Researcher: The target is a dehydrogenase from Gammaproteobacteria.

Target sequence: MSQPMNVTFEQLALVRKILEAMSETEYVADEDHRLFIERFDELTELLKNNNNEDSLYLGQEMISQLFLRYPQITHLIPRELLWFFGGDCLHFMPDAEIDLFQQLEDQQYQAESEGKPFNWLLAKQQLLGVNEQE

Starting minibinder sequence: MSEEEKLEEYLMRKISRISARNIEKSRKLIFEGTDEELIEFLSKNGIKPEDLEMALRILKKNFPKFFEEYKKKYLQ

The two are predicted to dock like this:
Amino acid sequence: MSQPMNVTFEQLALVRKILEAMSETEYVADEDHRLFIERFDELTELLKNNNNEDSLYLGQEMISQLFLRYPQITHLIPRELLWFFGGDCLHFMPDAEIDLFQQLEDQQYQAESEGKPFNWLLAKQQLLGVNEQE
Amino acid sequence: MSEEEKLEEYLMRKISRISARNIEKSRKLIFEGTDEELIEFLSKNGIKPEDLEMALRILKKNFPKFFEEYKKKYLQ
């Protein structure tokens, strides 16, 4: 189970706003930057129409290009977005972070199977607090 | 969606991530290992005992696709 799609769209919209704001710089105010944003919009539309293997693969490619072409903003990309797309995005995540997100997803699956609510952010903070104490 | 379909979807995503994280070991085990070795690998990567049979089937069925996508992105 992954995060709700409306959260994913909010995270994609955040990244898009960051990319658009970068148009103030000489380096990113060119045709290649505009085409990248256009392709990013294509990803968002593909996900709206069909959350499938093709949209996940395109998302993995777009995240990889963000790290390659836009290293100055990679710290602003929501980590949950990397987890949502998975695959190649795991290369940008330390093992401890992957373990954290897998624990969260397992807990979420268990809660949903029992018909219980699950608070992702609260669970994440609790796991981070436990790990730091060790 | 049925409970089994929900379980399969959850396991598919988890197996995909296990495979991506361990692509060379997964390749070696699928082509050179026994089913017992592959089940042990899945168990060590957090697959519960009751899910191991389905997880093994998922990994074997889908690994060629996972590896071909990896090759296209990183070896070509």
């Amino acid at each position: 189970m992954s995060q709700p799609m409306n959260v994913t769209f909010e995270q994609l919209a955040l990244v898009r706003k960051i990319l658009e704001a970068m148009s103030e710089t000489e380096y990113v105010a060119d045709e290649d930057h505009r085409l990248f944003i256009e392709r990013f919009d294509e990803l968002t539309e593909l996900l709206k129409n069909n959350n499938n293997e093709d949209s996940l693969y395109l998302g993995q490619e777009m995240i990889s290009q963000l790290f390659l072409r836009y290293p100055q903003i990679t710290h602003l990309i929501p980590r949950e977005l990397l987890w949502f797309f998975g695959g190649d995005c795991l290369h940008f995540m330390p093992d401890a972070e992957i373990d954290l997100f897998q624990q969260l997803e397992d807990q979420q699956y268990q809660a949903e199977s029992e018909g219980k609510p699950f608070n992702w952010l609260l669970a994440k903070q609790q796991l981070l607090g436990v790990n730091e104490q060790e | 969606m049925s409970e089994e379909e929900k379980l399969e979807e959850y396991l598919m995503r988890k197996i995909s991530r296990i495979s991506a994280r361990n692509i060379e070991k997964s390749r070696k085990l699928i082509f050179e290992g026994t089913d017992e070795e592959l089940i042990e690998f899945l168990s060590k990567n957090g697959i519960k005992p009751e899910d191991l049979e389905m997880a093994l089937r998922i990994l074997k069925k889908n690994f060629p696709k996972f590896f071909e996508e990896y090759k296209k992105k990183y070896l070509q």

Modeller: All structures and binding effects discussed here come from computation, not measurement.

Researcher: What does Lys14His do to the starting design, our first reference?

Modeller: Lys14, in the binder's first helix, rests against target Gln102 and forms a salt bridge with Asp106. The variant underperforms badly in silico. It cannot be placed reliably on the target, probably because histidine, shorter and mostly uncharged, cannot maintain that bridge.

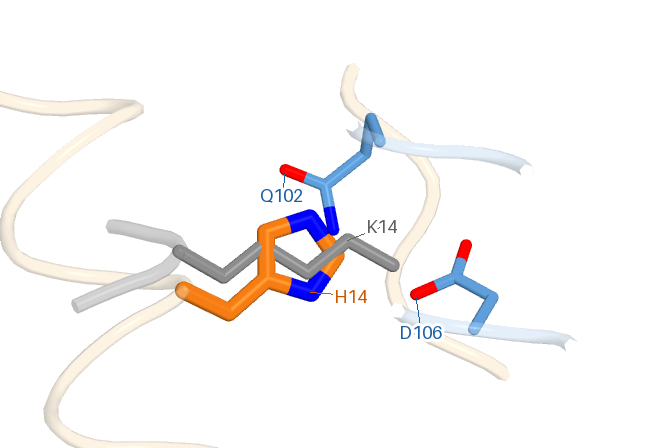
Lys14His, with the old side chain in gray, the new one in orange, and target Gln102 and Asp106 in blue. The close-ups each come from a single predicted structure, whose polar contacts are dashed; only those that persist from model to model count as bonds in the text.

Researcher: And Arg13Lys, next door?

Modeller: Arg13 only grazes target Ser2, Phe84 and Glu105. The predicted effect is neutral, so the reference stays. Lysine brushes target Met1, Ser2 and Glu105, suggesting that either positive side chain suits such light contact.

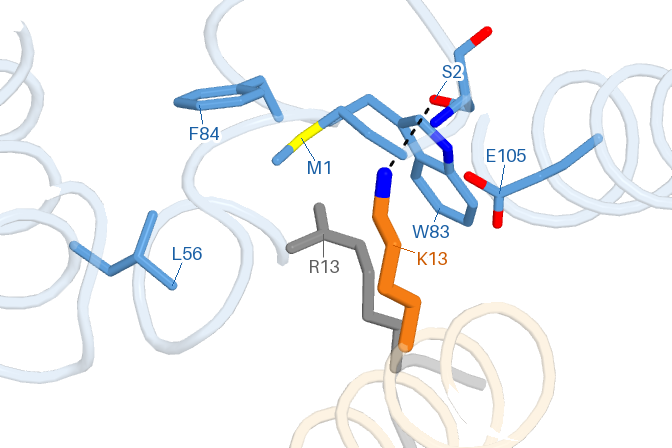
Arg13Lys, with target residues including Met1, Ser2, Phe84 and Glu105.

Researcher: What about Asn62Glu with Glu69Gln, in the fourth helix?

Modeller: Asn62 has no lasting target contact, while Glu69 lies against target Tyr57. The pair is predicted to stabilize the complex, and this variant becomes the reference. Neither new residue holds a steady contact, but binder Tyr74 gains a hydrogen bond to target Asp88. That may contribute, though neither mutation can be credited alone.

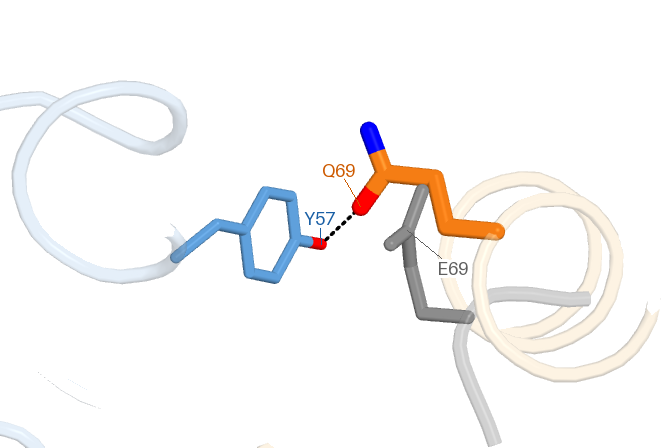
Glu69Gln, with target Tyr57.

Researcher: How does Arg17Lys fare?

Modeller: Arg17, in the first helix, hydrogen-bonds to the backbone of target Trp83, presses against Trp83 and Leu90, and forms a salt bridge with Glu105. The variant outperforms the reference in silico and replaces it. Lysine keeps the backbone bond and packing and adds contact with target Gly86, although the bridge is lost. Its smaller tip may fit this spot better.

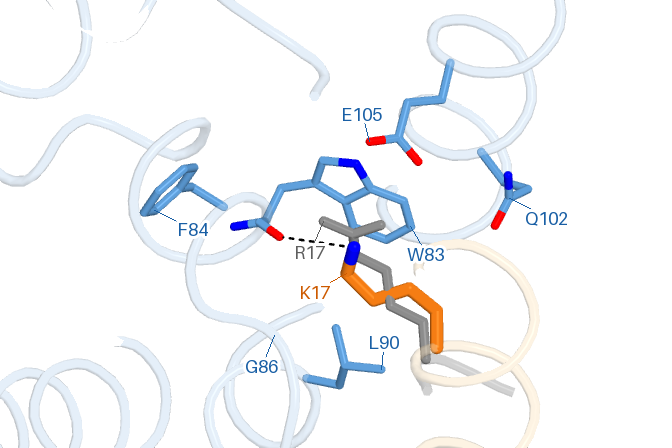
Arg17Lys, with target residues including Trp83, Gly86, Leu90 and Glu105.

Researcher: Suppose Leu7Arg and Lys17Val come together.

Modeller: Leu7, earlier in that helix, leans on target Tyr109, and Lys17 touches target Trp83, Gly86 and Leu90. This combination is expected to hurt and is dropped. Arg7 only skims Tyr109. Val17 meets target Trp83 and Gln102 but loses the backbone bond. Binder Arg13 gains bonds to the Trp83 and Phe84 backbones, while binder Lys14 and Ala20 lose their packing against target Gln102 and Gly87, respectively. Either mutation could be responsible.

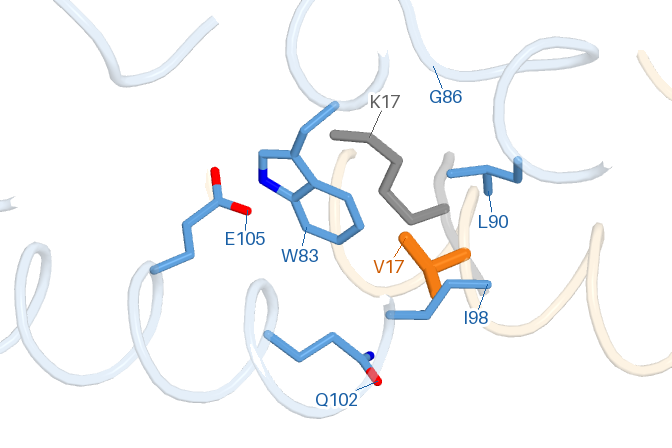
Lys17Val, with target residues including Trp83, Gly86, Leu90 and Gln102.

Researcher: What happens with Lys6Arg and Tyr10Asp?

Modeller: Both sit in the first helix. Lys6 just reaches target Tyr109, whereas Tyr10 packs against Tyr109 and Asp106 and hydrogen-bonds to the latter. The predicted effect is strongly negative, so neither is kept. The binder sits differently, and neither new residue engages the target steadily. Replacing an aromatic ring with a negative charge near Asp106 is a plausible cause, though the two mutations are not separated.

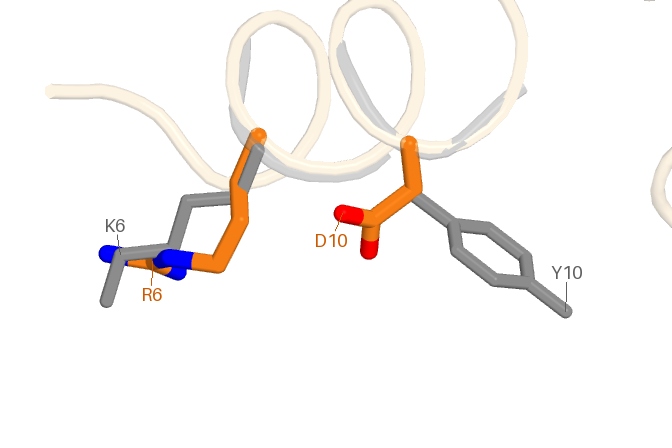
Tyr10Asp and Lys6Arg, with the old binder laid onto the new pose and no target residue near enough to draw.

Researcher: And Phe66Tyr?

Modeller: Phe66, in the fourth helix, makes no consistent contact with the target. The mutation is expected to help and joins the reference. Tyr66 makes no consistent contact either, so the contacts do not explain the benefit of the added hydroxyl.

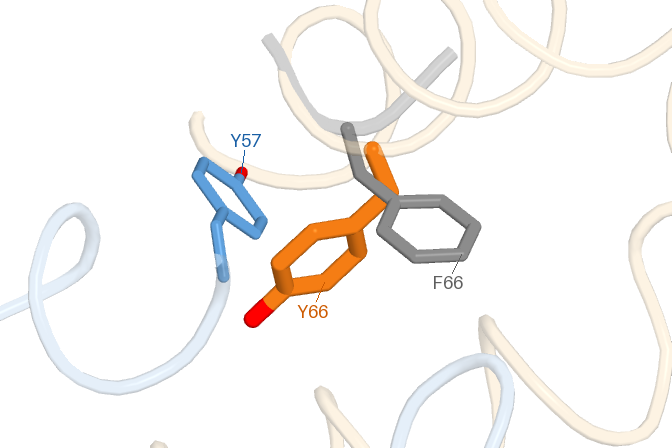
Phe66Tyr, with target Tyr57.

Researcher: Further along that helix, what does Tyr74Leu do?

Modeller: Tyr74 rests on target Asp88 and His91. Predicted binding is essentially unchanged, and tyrosine stays. Leucine holds neither contact, which suggests that they contribute little.

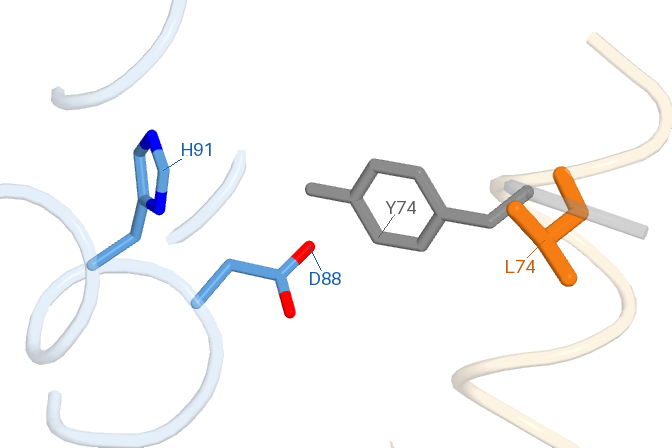
Tyr74Leu, with target Asp88 and His91.

Researcher: How about Tyr10Gln with Gln69Glu?

Modeller: Tyr10 bonds to target Asp106 and lies against it and Tyr109, while Gln69 touches target Tyr57 in the current reference. Together the mutations are predicted to destabilize the complex severely, and both are discarded. No dependable binding arrangement emerges. Glutamine can hydrogen-bond but lacks tyrosine's broad ring, which may matter, although restoring the charge at position 69 could also contribute.

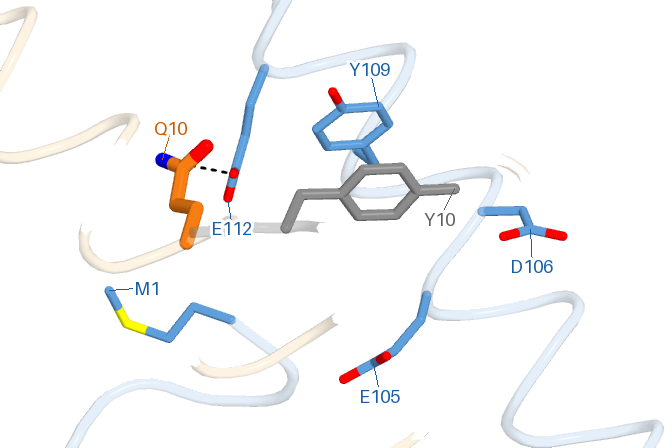
Tyr10Gln, with target residues including Asp106 and Tyr109.

Researcher: What is the effect of Glu9Asp?

Modeller: Glu9, in the first helix, makes glancing contact with target Met1. The variant performs about like the reference in silico and is not adopted. Aspartate keeps the charge and the faint contact, which probably explains the tolerance. Binder Tyr74 loses contact with target His91 at no apparent cost.

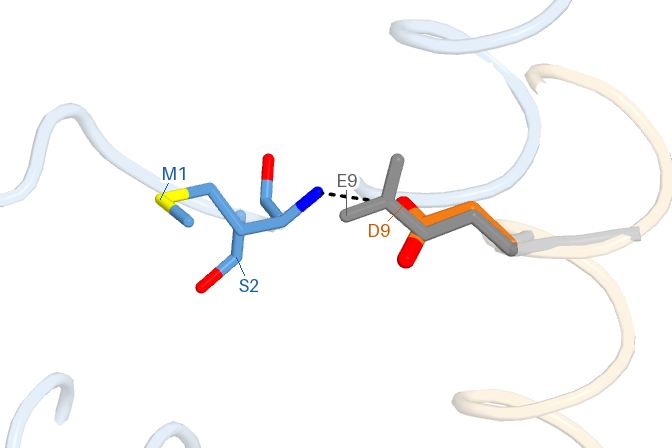
Glu9Asp, with target Met1 and Ser2.

Researcher: And Tyr10Arg by itself?

Modeller: Tyr10 still has its hydrogen bond to target Asp106 and its packing against Asp106 and Tyr109. Arginine is expected to hurt greatly, so tyrosine remains. The binder's placement becomes uncertain. Although arginine could in principle pair with Asp106, this single mutation suggests that charge is no substitute for tyrosine's ring and hydroxyl.

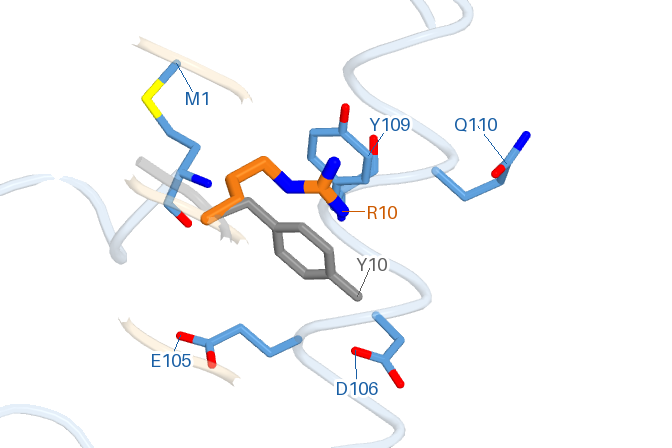
Tyr10Arg laid onto the earlier design's pose, with target residues including Glu105, Asp106 and Tyr109.

Researcher: What about Lys48Leu?

Modeller: Lys48 sits in a binder loop and lightly brushes target Gln110. The predicted effect is negative, and the reference stands. Leucine has no regular target partner, and binder Tyr74 again parts from target His91. These small changes do not explain the result, though losing a positive charge near an acidic target might.

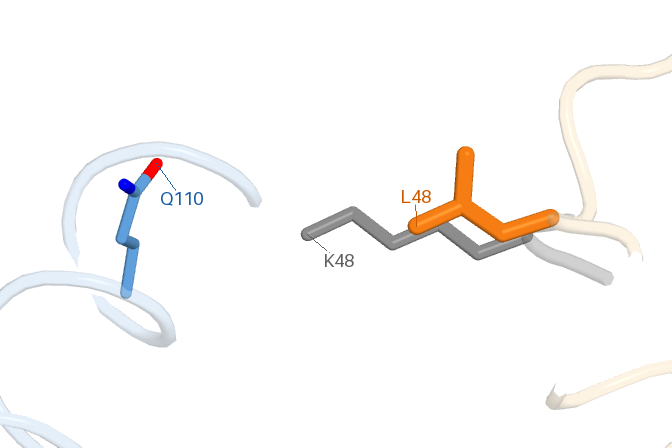
Lys48Leu, with target Gln110.

Researcher: Back in the first helix, how does Arg21Lys do?

Modeller: Arg21 forms salt bridges with target Asp95 and Asp99, hydrogen-bonds to the Asp95 backbone and lies against Ile98. Lysine underperforms in silico and is not retained. It keeps the Ile98 contact and the Asp99 bridge but loses Asp95. Arginine's broad guanidinium group seems able to span both aspartates where a single amine cannot.

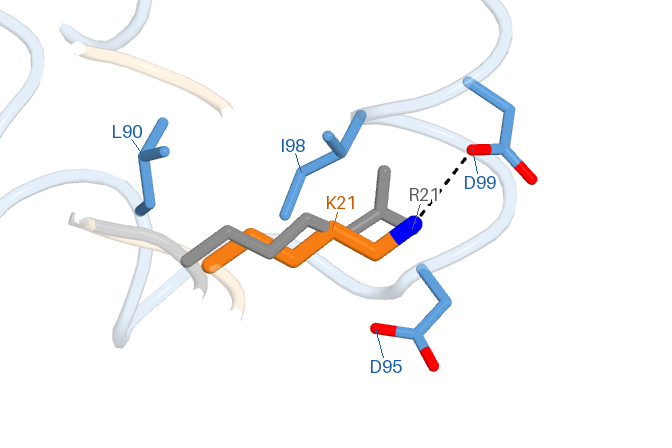
Arg21Lys, with target Leu90, Asp95, Ile98 and Asp99.

Researcher: And the opposite exchange, Lys14Arg?

Modeller: Lys14 contacts target Gln102 and pairs with Asp106. No appreciable change is predicted, so lysine stays. Arginine preserves both interactions, while binder Tyr74 loses target His91. Taken with the histidine variant, this suggests that position 14 needs length and positive charge.

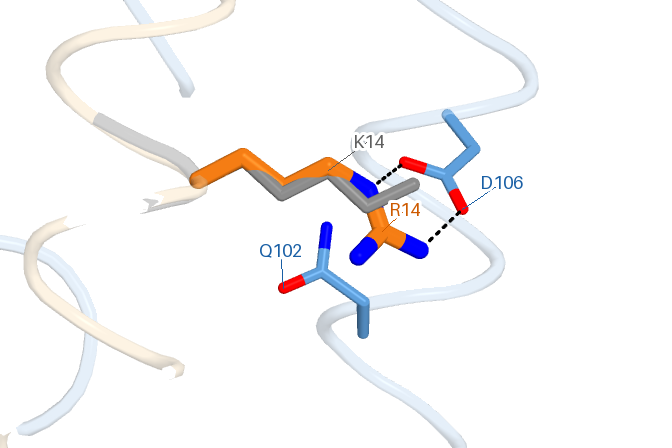
Lys14Arg, with target Gln102 and Asp106.

Researcher: What does Ile30Val do?

Modeller: Ile30, in the second helix, has no persistent contact with the target. Valine is predicted to stabilize the complex and enters the reference. It has no such contact either, but binder Lys17 gains a salt bridge with target Glu105, and binder Tyr66 now meets target Gly87 and hydrogen-bonds to Asp88. Binder Tyr74 loses target His91. The smaller side chain may let the helices settle differently against the target.

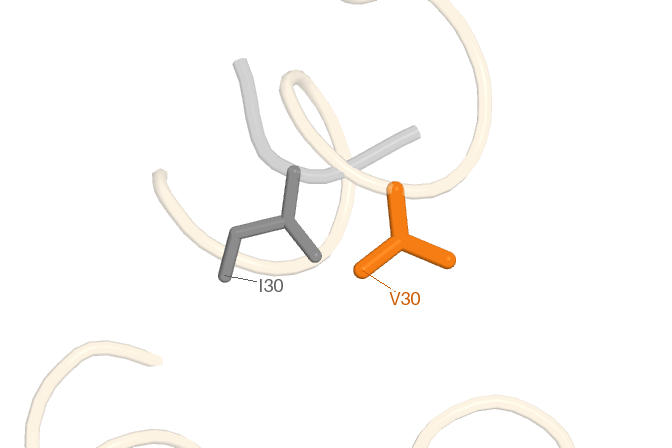
Ile30Val, with no target residue close enough to draw.

Researcher: And Arg21Ile?

Modeller: Arg21 links target Asp95 and Asp99 while resting on Ile98. This variant underperforms by a wide margin in silico and is set aside. Isoleucine touches target Leu90 and Ile98 but makes no salt bridge or hydrogen bond. Binder Tyr10 and Lys14 also lose their packing against target Asp106 and Gln102, respectively. With lysine intermediate, the trend suggests that pairing with both aspartates matters more than added hydrophobic contact.

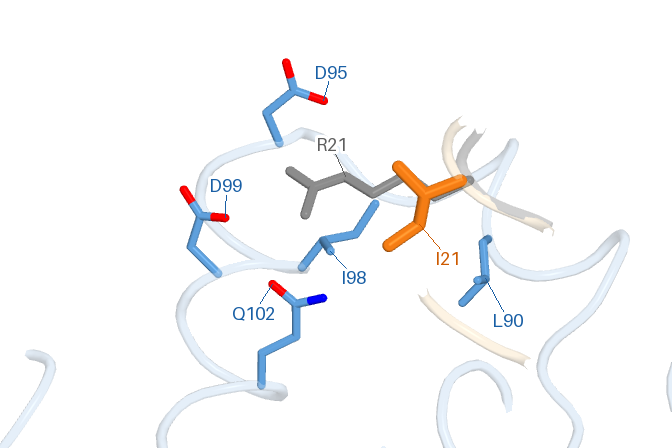
Arg21Ile, with target residues including Leu90, Asp95, Ile98 and Asp99.

Researcher: Which design is best overall?

Modeller: The one carrying Arg17Lys, Ile30Val, Asn62Glu, Phe66Tyr and Glu69Gln. It far outperforms the start in silico, and its interface is predicted with confidence.

Final sequence: MSEEEKLEEYLMRKISKISARNIEKSRKLVFEGTDEELIEFLSKNGIKPEDLEMALRILKKEFPKYFEQYKKKYLQ

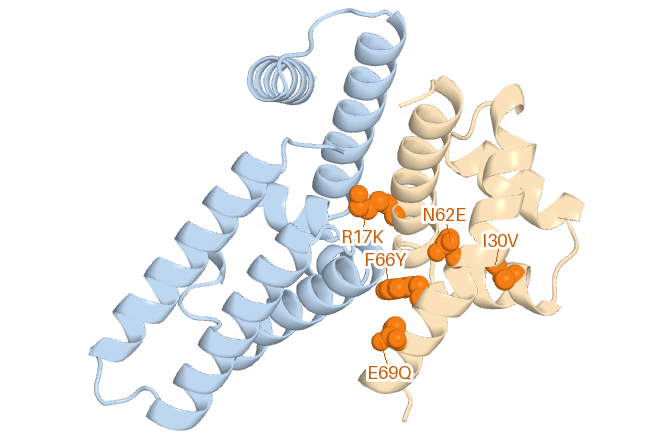
The final complex, with the target in pale blue, the binder in pale orange, and side chains that differ from the start as orange spheres.

Researcher: What does this target want from a binder?

Modeller: The predictions favor a first helix that meets the target's acidic residues with long, positive side chains: lysine or arginine at 14 for Asp106, arginine at 21 for Asp95 and Asp99, and lysine at 17 for Glu105 and the Trp83 backbone. They also favor tyrosine at 10, against target Asp106 and Tyr109.

Support comes from tyrosine at 66, which ends up bonded to target Asp88, and indirectly from valine at 30. Binder Glu62 and Gln69 are favored as a pair, although Glu62 lies near the like-charged target Glu53. Positions 9 and 13 tolerate conservative mutations, and 74 accepts leucine.

The predictions argue against replacing binder Tyr10, putting short or uncharged residues at 14 or 21, exchanging Lys48 for leucine, or combining Leu7Arg with Lys17Val. Even lysine and arginine need choosing site by site, since the predicted preference at 17 is the reverse of that at 21.